The target is a bacterial four helix bundle protein.

Target sequence: MEERYSLTDQIRRSSRSVAANLAEAYRKRRYPKAFVSKLSDAEGEAAETQVWLQFARSFGYLSQDEEQHLSSLYDQIIGKIVTMINAPEKWSL

Starting binder sequence: MPIDFDSPEFRELRRRARSGGIDGDAARAELYALLVAAAADPDNPDREEALRVLLEFLEEDEDDD

Backbone model:
Amino acid sequence: MEERYSLTDQIRRSSRSVAANLAEAYRKRRYPKAFVSKLSDAEGEAAETQVWLQFARSFGYLSQDEEQHLSSLYDQIIGKIVTMINAPEKWSL
Amino acid sequence: MPIDFDSPEFRELRRRARSGGIDGDAARAELYALLVAAAADPDNPDREEALRVLLEFLEEDEDDD
């Protein structure tokens, strides 16, 4: 597996997937099971993004400061998504 | 943290997010994170605007990439 090719594609895809799954969750707010399902997907993609960021730092594509900054942002997203999953009625119409 | 969509910093981030390579990918990841964090906060007064901007950028990002 070509790691440089895989890393650039994976960061782009996983970070976009977090956003896309959140947007889809918003569209499904009326349907609590679907809402939670898309949020769970977003949470998984956020954690995956952190993994790829760690690899990018490890291979020298990102500095330690850049990797830590981005990873902390995705930690915040994960926390907010978990809160939404645990209280879906606050988001329902 | 609240997003100032009119700030020079946010505009620069959007510009960098359109560039290629690892620097563009990092900026894109940051942009998505900020917008998602704002949209996922029920107490954020900018959550609807963050979602609108997020959807706009998702559409731009689908263009052959």

All structures and binding effects described here are computed predictions, not experimental measurements.

## Design 1

Q: Would you expect the binder substitutions A40->N and L51->V to destabilise the complex?

A: Yes, it is likely much less stable. In the starting design, A40 rests against target K80, and L51 against target A23 and Y26. The variant cannot be placed reliably, so either the polar asparagine or the shorter valine could be responsible.

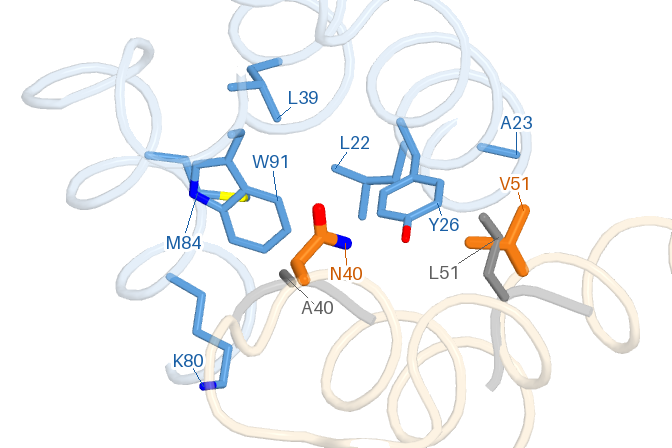
A40->N and L51->V near target A23, Y26 and K80, with old side chains gray, new ones orange and target residues blue. Each close-up shows one of several predicted models, with close polar atoms joined by dashes; the text counts only contacts that most of the models share.

## Design 2

Q: Are L58->E and E62->N expected to increase affinity for the target?

A: No, a large decrease is expected. Binder L58 lies against target R16, A19 and A20, while E62 forms a salt bridge with R16. No dependable pose emerges, but placing a charge beside the alanines and removing the salt bridge are both plausible costs.

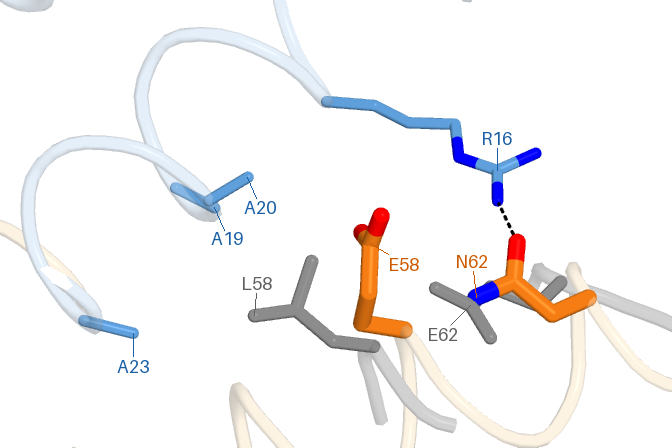
L58->E and E62->N with target R16, A19 and A20.

## Design 3

Q: Is the E30->A variant predicted to be a stronger binder than the running best, or a weaker one?

A: A far weaker one, in the model. E30, on the binder's second helix, hydrogen bonds to target H69 and leans on L70 and L73. Alanine has neither that reach nor a polar tip, which may be why the variant finds no clear placement.

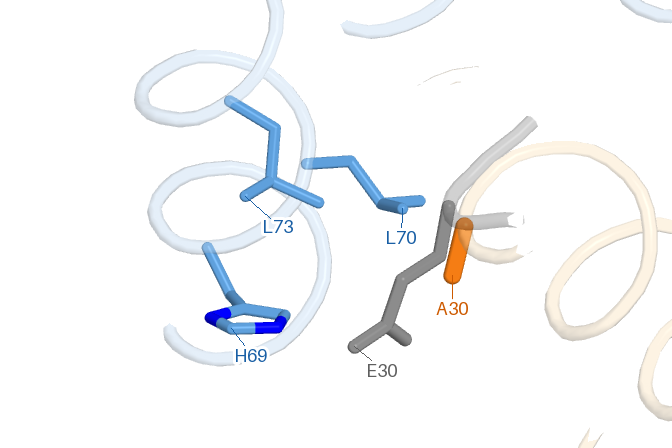
E30->A with target H69, L70 and L73.

## Design 4

Q: Is a variant with D25->W, A33->I and P42->M predicted to retain less affinity than the running best?

A: Yes, much less is predicted. Binder D25 grazes target T8, I11 and R12, A33 sits against L73 and Y74, and the loop residue P42 meets W91. All the replacements are larger, so crowding is possible, but the uncertain pose singles out none.

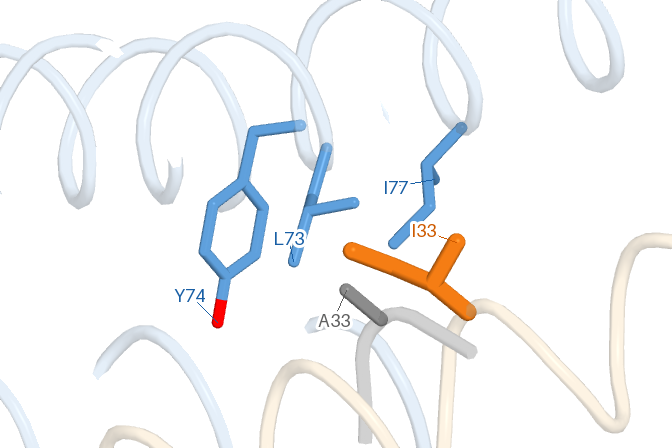
A33->I with target L73, Y74 and I77.

## Design 5

Q: If the running best acquires A26->P, E30->D and L55->I, which way would predicted binding move?

A: Sharply downward, most likely. Binder A26 and L55 only brush the target, and the variant has no trustworthy pose. Proline may disrupt the second helix, and aspartate may be too short to reach target H69 as E30 does.

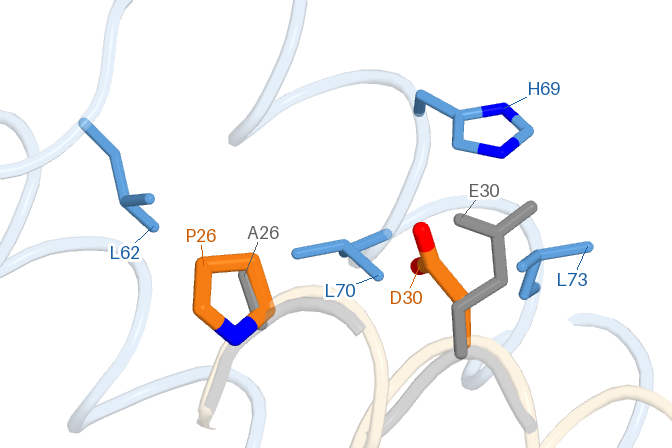
E30->D and A26->P, laid onto the earlier design's pose, with target L62, H69, L70 and L73.

## Design 6

Q: Would you expect L51->F to destabilise the complex?

A: No, the complex is likely stabilised, and this becomes the running best. On the binder's third helix, F51 meets target A23 and Y26, just as leucine does. Its broad ring plausibly covers this patch more fully. Elsewhere, binder D61 gains a salt bridge with target R16.

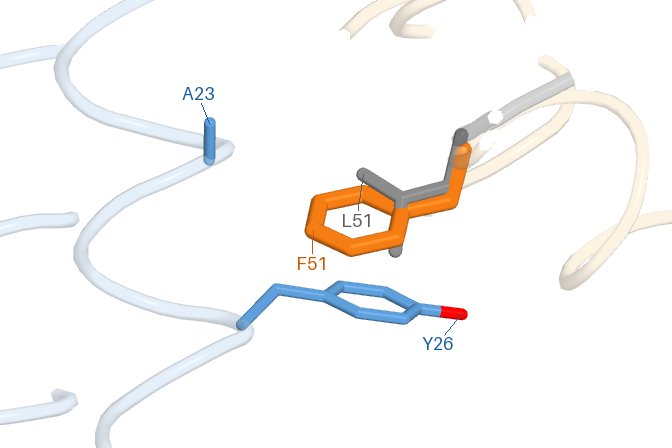
L51->F with target A23 and Y26.

## Design 7

Q: Are D25->W, A29->F and D41->V expected to increase affinity?

A: No, a steep decrease is expected. Binder D25 touches target T8, A29 nestles against Y74 with a backbone hydrogen bond, and D41 pairs with K80. The variant's placement is unreliable. The new rings may crowd the interface, and valine cannot form the salt bridge, but these effects are inseparable here.

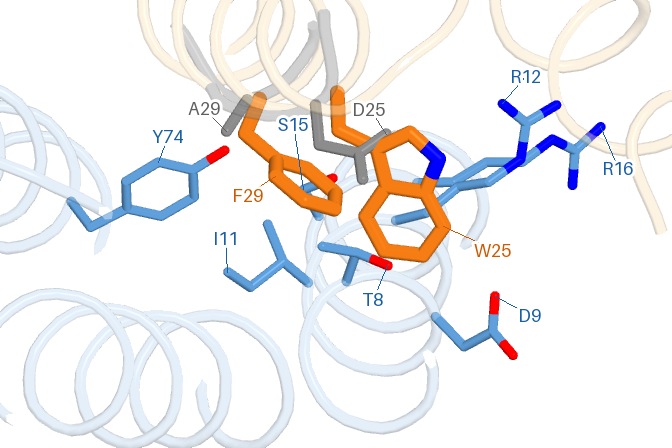
A29->F and D25->W, laid onto the earlier design's pose, with target T8, R12 and Y74.

## Design 8

Q: Which better describes the A40->V variant: a stronger predicted binder than the running best, or a weaker one?

A: A weaker one, by prediction. Binder A40 touches target K80, and valine also reaches L22 and M84, but binder A37 loses its contact with K80. The branched side chain may nudge the helix out of a close fit.

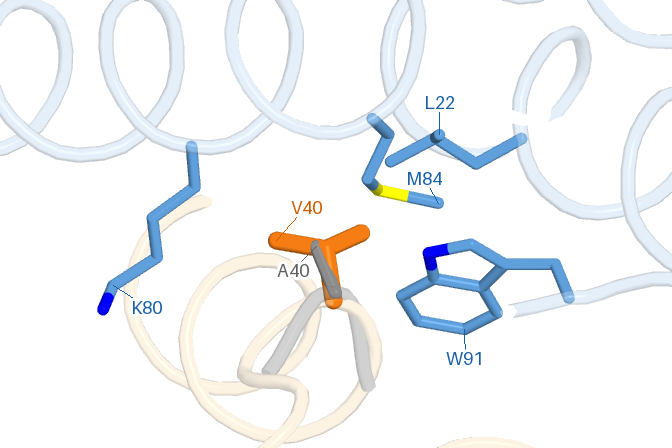
A40->V with target L22, K80 and M84.

## Design 9

Q: Is a variant with A39->I and R47->P predicted to retain less affinity than the running best?

A: No, it is predicted to hold more, and both substitutions carry forward. Binder A39 hardly reaches target L22, Y26 and W91, whereas I39 settles against L22 and Y26. Position 47 only skims Y26 before and after. Binder F51 gains contact with target R27, while the salt bridge from D41 to target K80 disappears. Isoleucine's nonpolar packing is an attractive explanation, though proline may contribute.

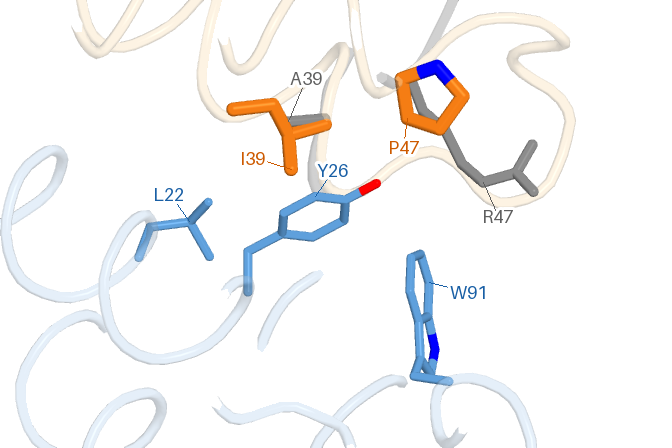
A39->I and R47->P with target L22, Y26 and W91.

## Design 10

Q: Suppose the running best acquires A29->R and Y32->K. Which way would predicted binding move?

A: Far downward, most likely. Binder A29 sits against target Y74, and Y32 lies across S15, R16 and A19. No convincing pose remains. Added positive charge near target R12 and R16 may be repelled, and losing the tyrosine ring could also matter.

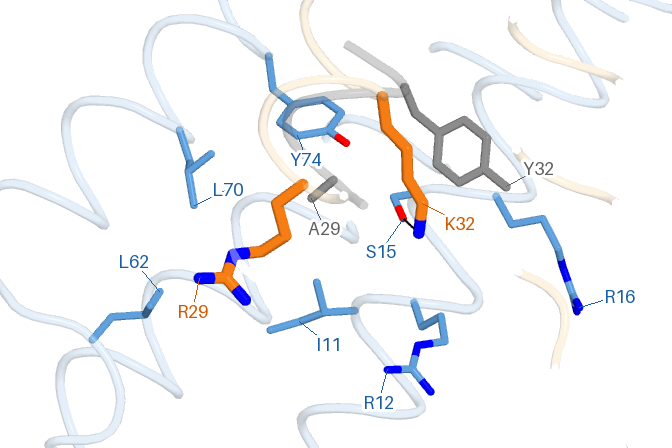
Y32->K and A29->R with target R12, S15, R16 and Y74.

## Design 11

Q: Would you expect V36->E and A40->F to destabilise the complex?

A: Yes, it is likely destabilised severely. Binder V36 occupies a nonpolar patch formed by target A19, L22 and I77. Glutamate stays there and hydrogen bonds to the A19 backbone, but burying its charge is probably costly. F40 trades alanine's contact with target K80 for L22, Y26 and W91, keeping M84. Further along the helix, binder A29 and E30 lose their hydrogen bonds to target Y74 and H69, suggesting that the pair shifts its seating.

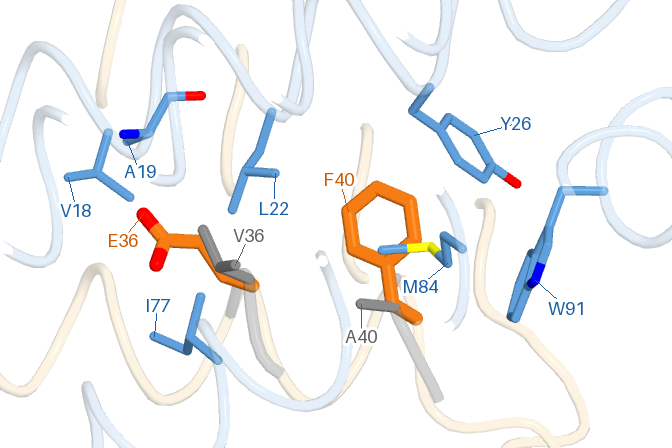
V36->E and A40->F with target A19, L22, Y26, I77, M84 and W91.

## Design 12

Q: Are D23->S, D25->N and F57->V expected to increase affinity?

A: Yes, an increase is expected, and all three enter the running best. Binder D25 simply touches target T8, whereas N25 hydrogen bonds to its backbone and also contacts R12. Binder D65 gains salt bridges with target R12 and R16, although I22 leaves target T8 and Y61, and R28 stops resting on R12. Asparagine's amide can donate a hydrogen bond, which may help. Positions 23 and 57 make no lasting target contact either way, but could act indirectly.

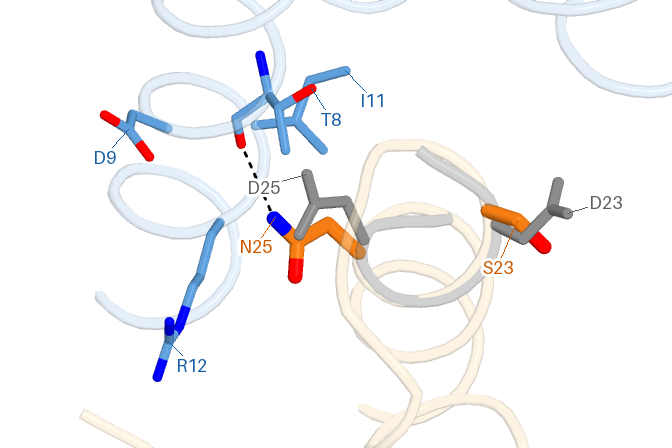
D25->N and D23->S with target T8 and R12.

## Design 13

Q: Is the variant with A37->V and D61->E predicted to bind more strongly than the running best, or more weakly?

A: More weakly, in the model. Binder V37 touches target K80 as alanine does. E61 keeps the salt bridges to target R12 and R16 but lacks D61's backbone hydrogen bond with R12. Binder L58 also loses target A20, while I22 regains Y61. The longer acid may fit less neatly, though it is not tested alone.

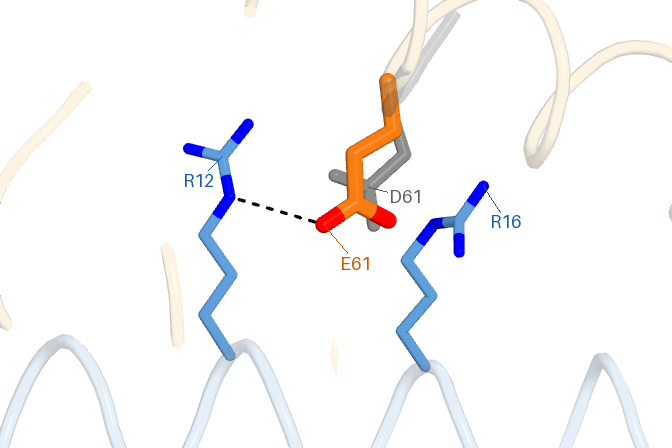
D61->E with target R12 and R16.

## Design 14

Q: Is the E30->Y variant predicted to retain less affinity than the running best?

A: Yes, far less is predicted. Binder Y30 still touches target H69, L70 and L73, but the hydrogen bond to H69 is gone. Together with the alanine result, this suggests that filling the space cannot replace glutamate's well-placed carboxylate.

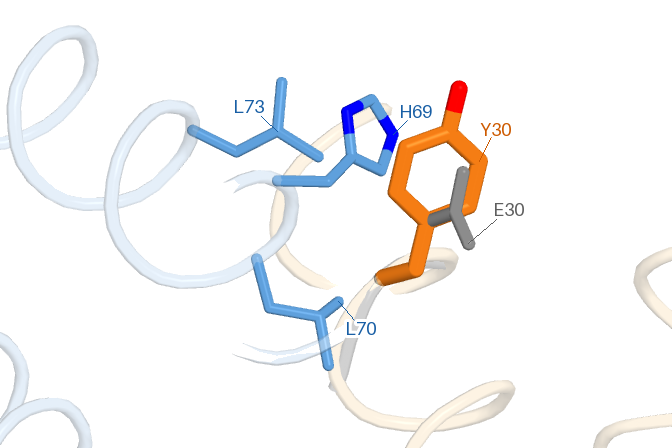
E30->Y with target H69, L70 and L73.

## Design 15

Q: If the running best acquires E30->T and D64->E, where would predicted binding go?

A: Downward, most likely. Binder T30 makes no hydrogen bond to target H69 and scarcely reaches L70 and L73. E64 forms a salt bridge with target R12, which D64 only grazes, and binder I22 regains target Y61. These gains may offset part of the loss at position 30.

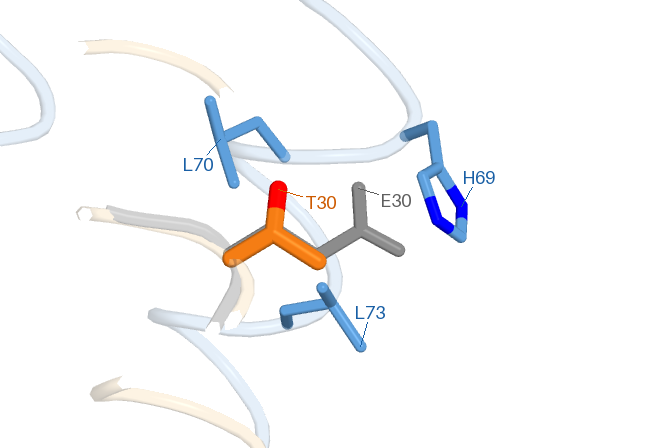
E30->T with target H69, L70 and L73.

## Design 16

Q: Would you expect A29->F and L54->S to destabilise the complex?

A: Yes, it is likely destabilised greatly. Binder A29 fits against target Y74 and L54 covers A19, while the variant has no settled pose. Serine gives up nonpolar surface, and phenylalanine may be too large. Every enlargement of position 29 is predicted to fare badly, though always alongside other substitutions.

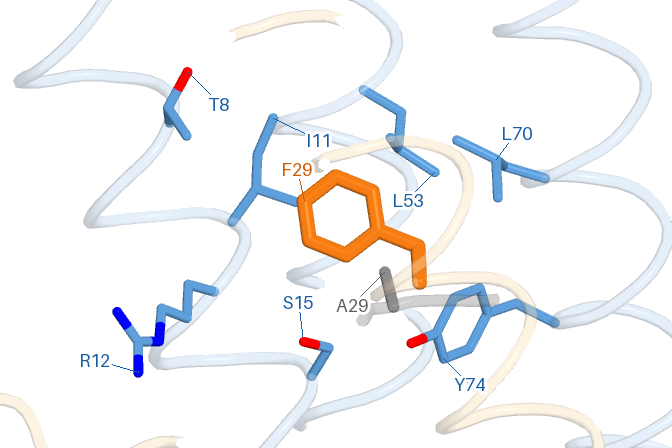
A29->F with target I11, L70 and Y74.

## Design 17

Q: Is A37->T expected to increase affinity?

A: No, essentially no change is expected, so the running best keeps alanine. Binder T37 rests on target K80 just as A37 does, and P47 gains contact with target Y26. The site appears to tolerate a slightly larger, polar residue without rewarding it.

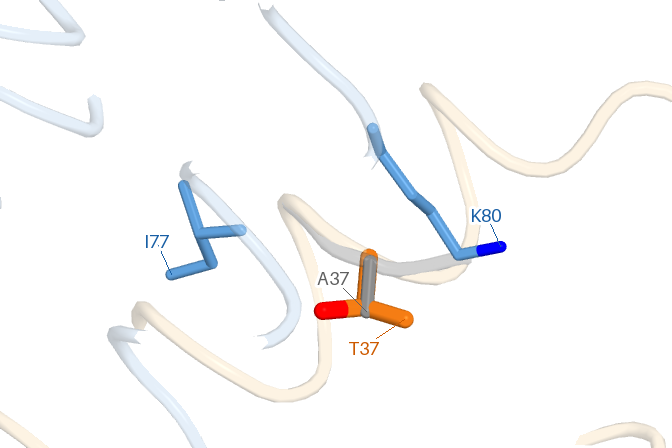
A37->T with target I77 and K80.

## Design 18

Q: Which better describes the R28->G variant: a stronger predicted binder than the running best, or a weaker one?

A: A weaker one, by prediction. Binder R28 sits near the like charge of target R12, and glycine removes that repulsion, only brushing R12 and S15. Binder A17 gains a backbone hydrogen bond with R12, and I22 regains target T8 and Y61. However, R12 loses its backbone hydrogen bond with binder D61 and its salt bridge with D65. Those losses, or glycine's tendency to loosen a helix, may outweigh the relief.

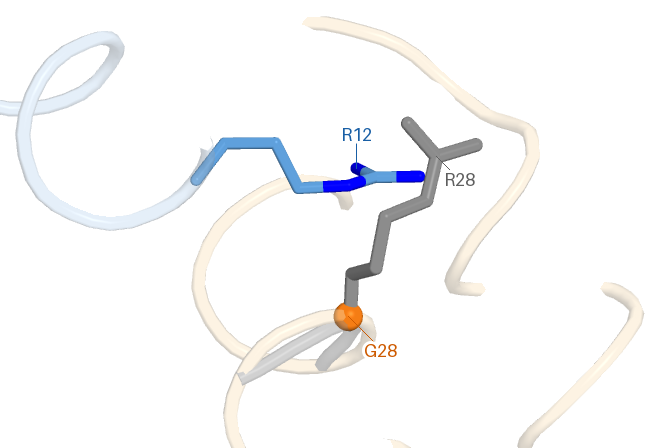
R28->G with target R12.

## What the predictions favor

The overall best is design 12, which carries D23->S, D25->N, A39->I, R47->P, L51->F and F57->V. It is predicted to bind far better than the starting design, with a confidently modelled interface.

Final binder sequence: MPIDFDSPEFRELRRRARSGGISGNAARAELYALLVAAIADPDNPDPEEAFRVLLEVLEEDEDDD

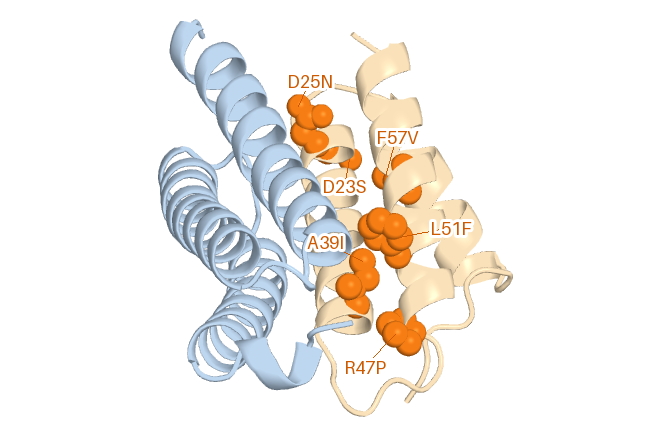
The final complex, with the target pale blue, the binder pale orange and side chains that differ from the start as orange spheres.

The binder's second and third helices carry the interface. The predictions favor nonpolar side chains over target A19, L22, A23, Y26 and I77: valine at binder position 36, isoleucine at 39, phenylalanine at 51, and leucine at 54 and 58. Binder Y32 extends this cover to target S15 and R16. Alanine appears to suit the close approaches at binder positions 29, 33 and 40, while 37 also accepts threonine.

Among polar contacts, the clearest predicted preference is for glutamate at binder position 30, reaching target H69. The best design also places N25 against the backbone of target T8, E48 beside target Y26 and R29, and the acidic D61 and D65 opposite target R12 and R16.

The predictions argue against replacing binder E30, enlarging A40 or putting glycine at 28. Less certainly, since these substitutions come in groups, they disfavor bulk at 29 and 33, charge at 36 and 58, and extra positive charge near the target's arginines. A new contact is expected to help only if the surrounding fit holds.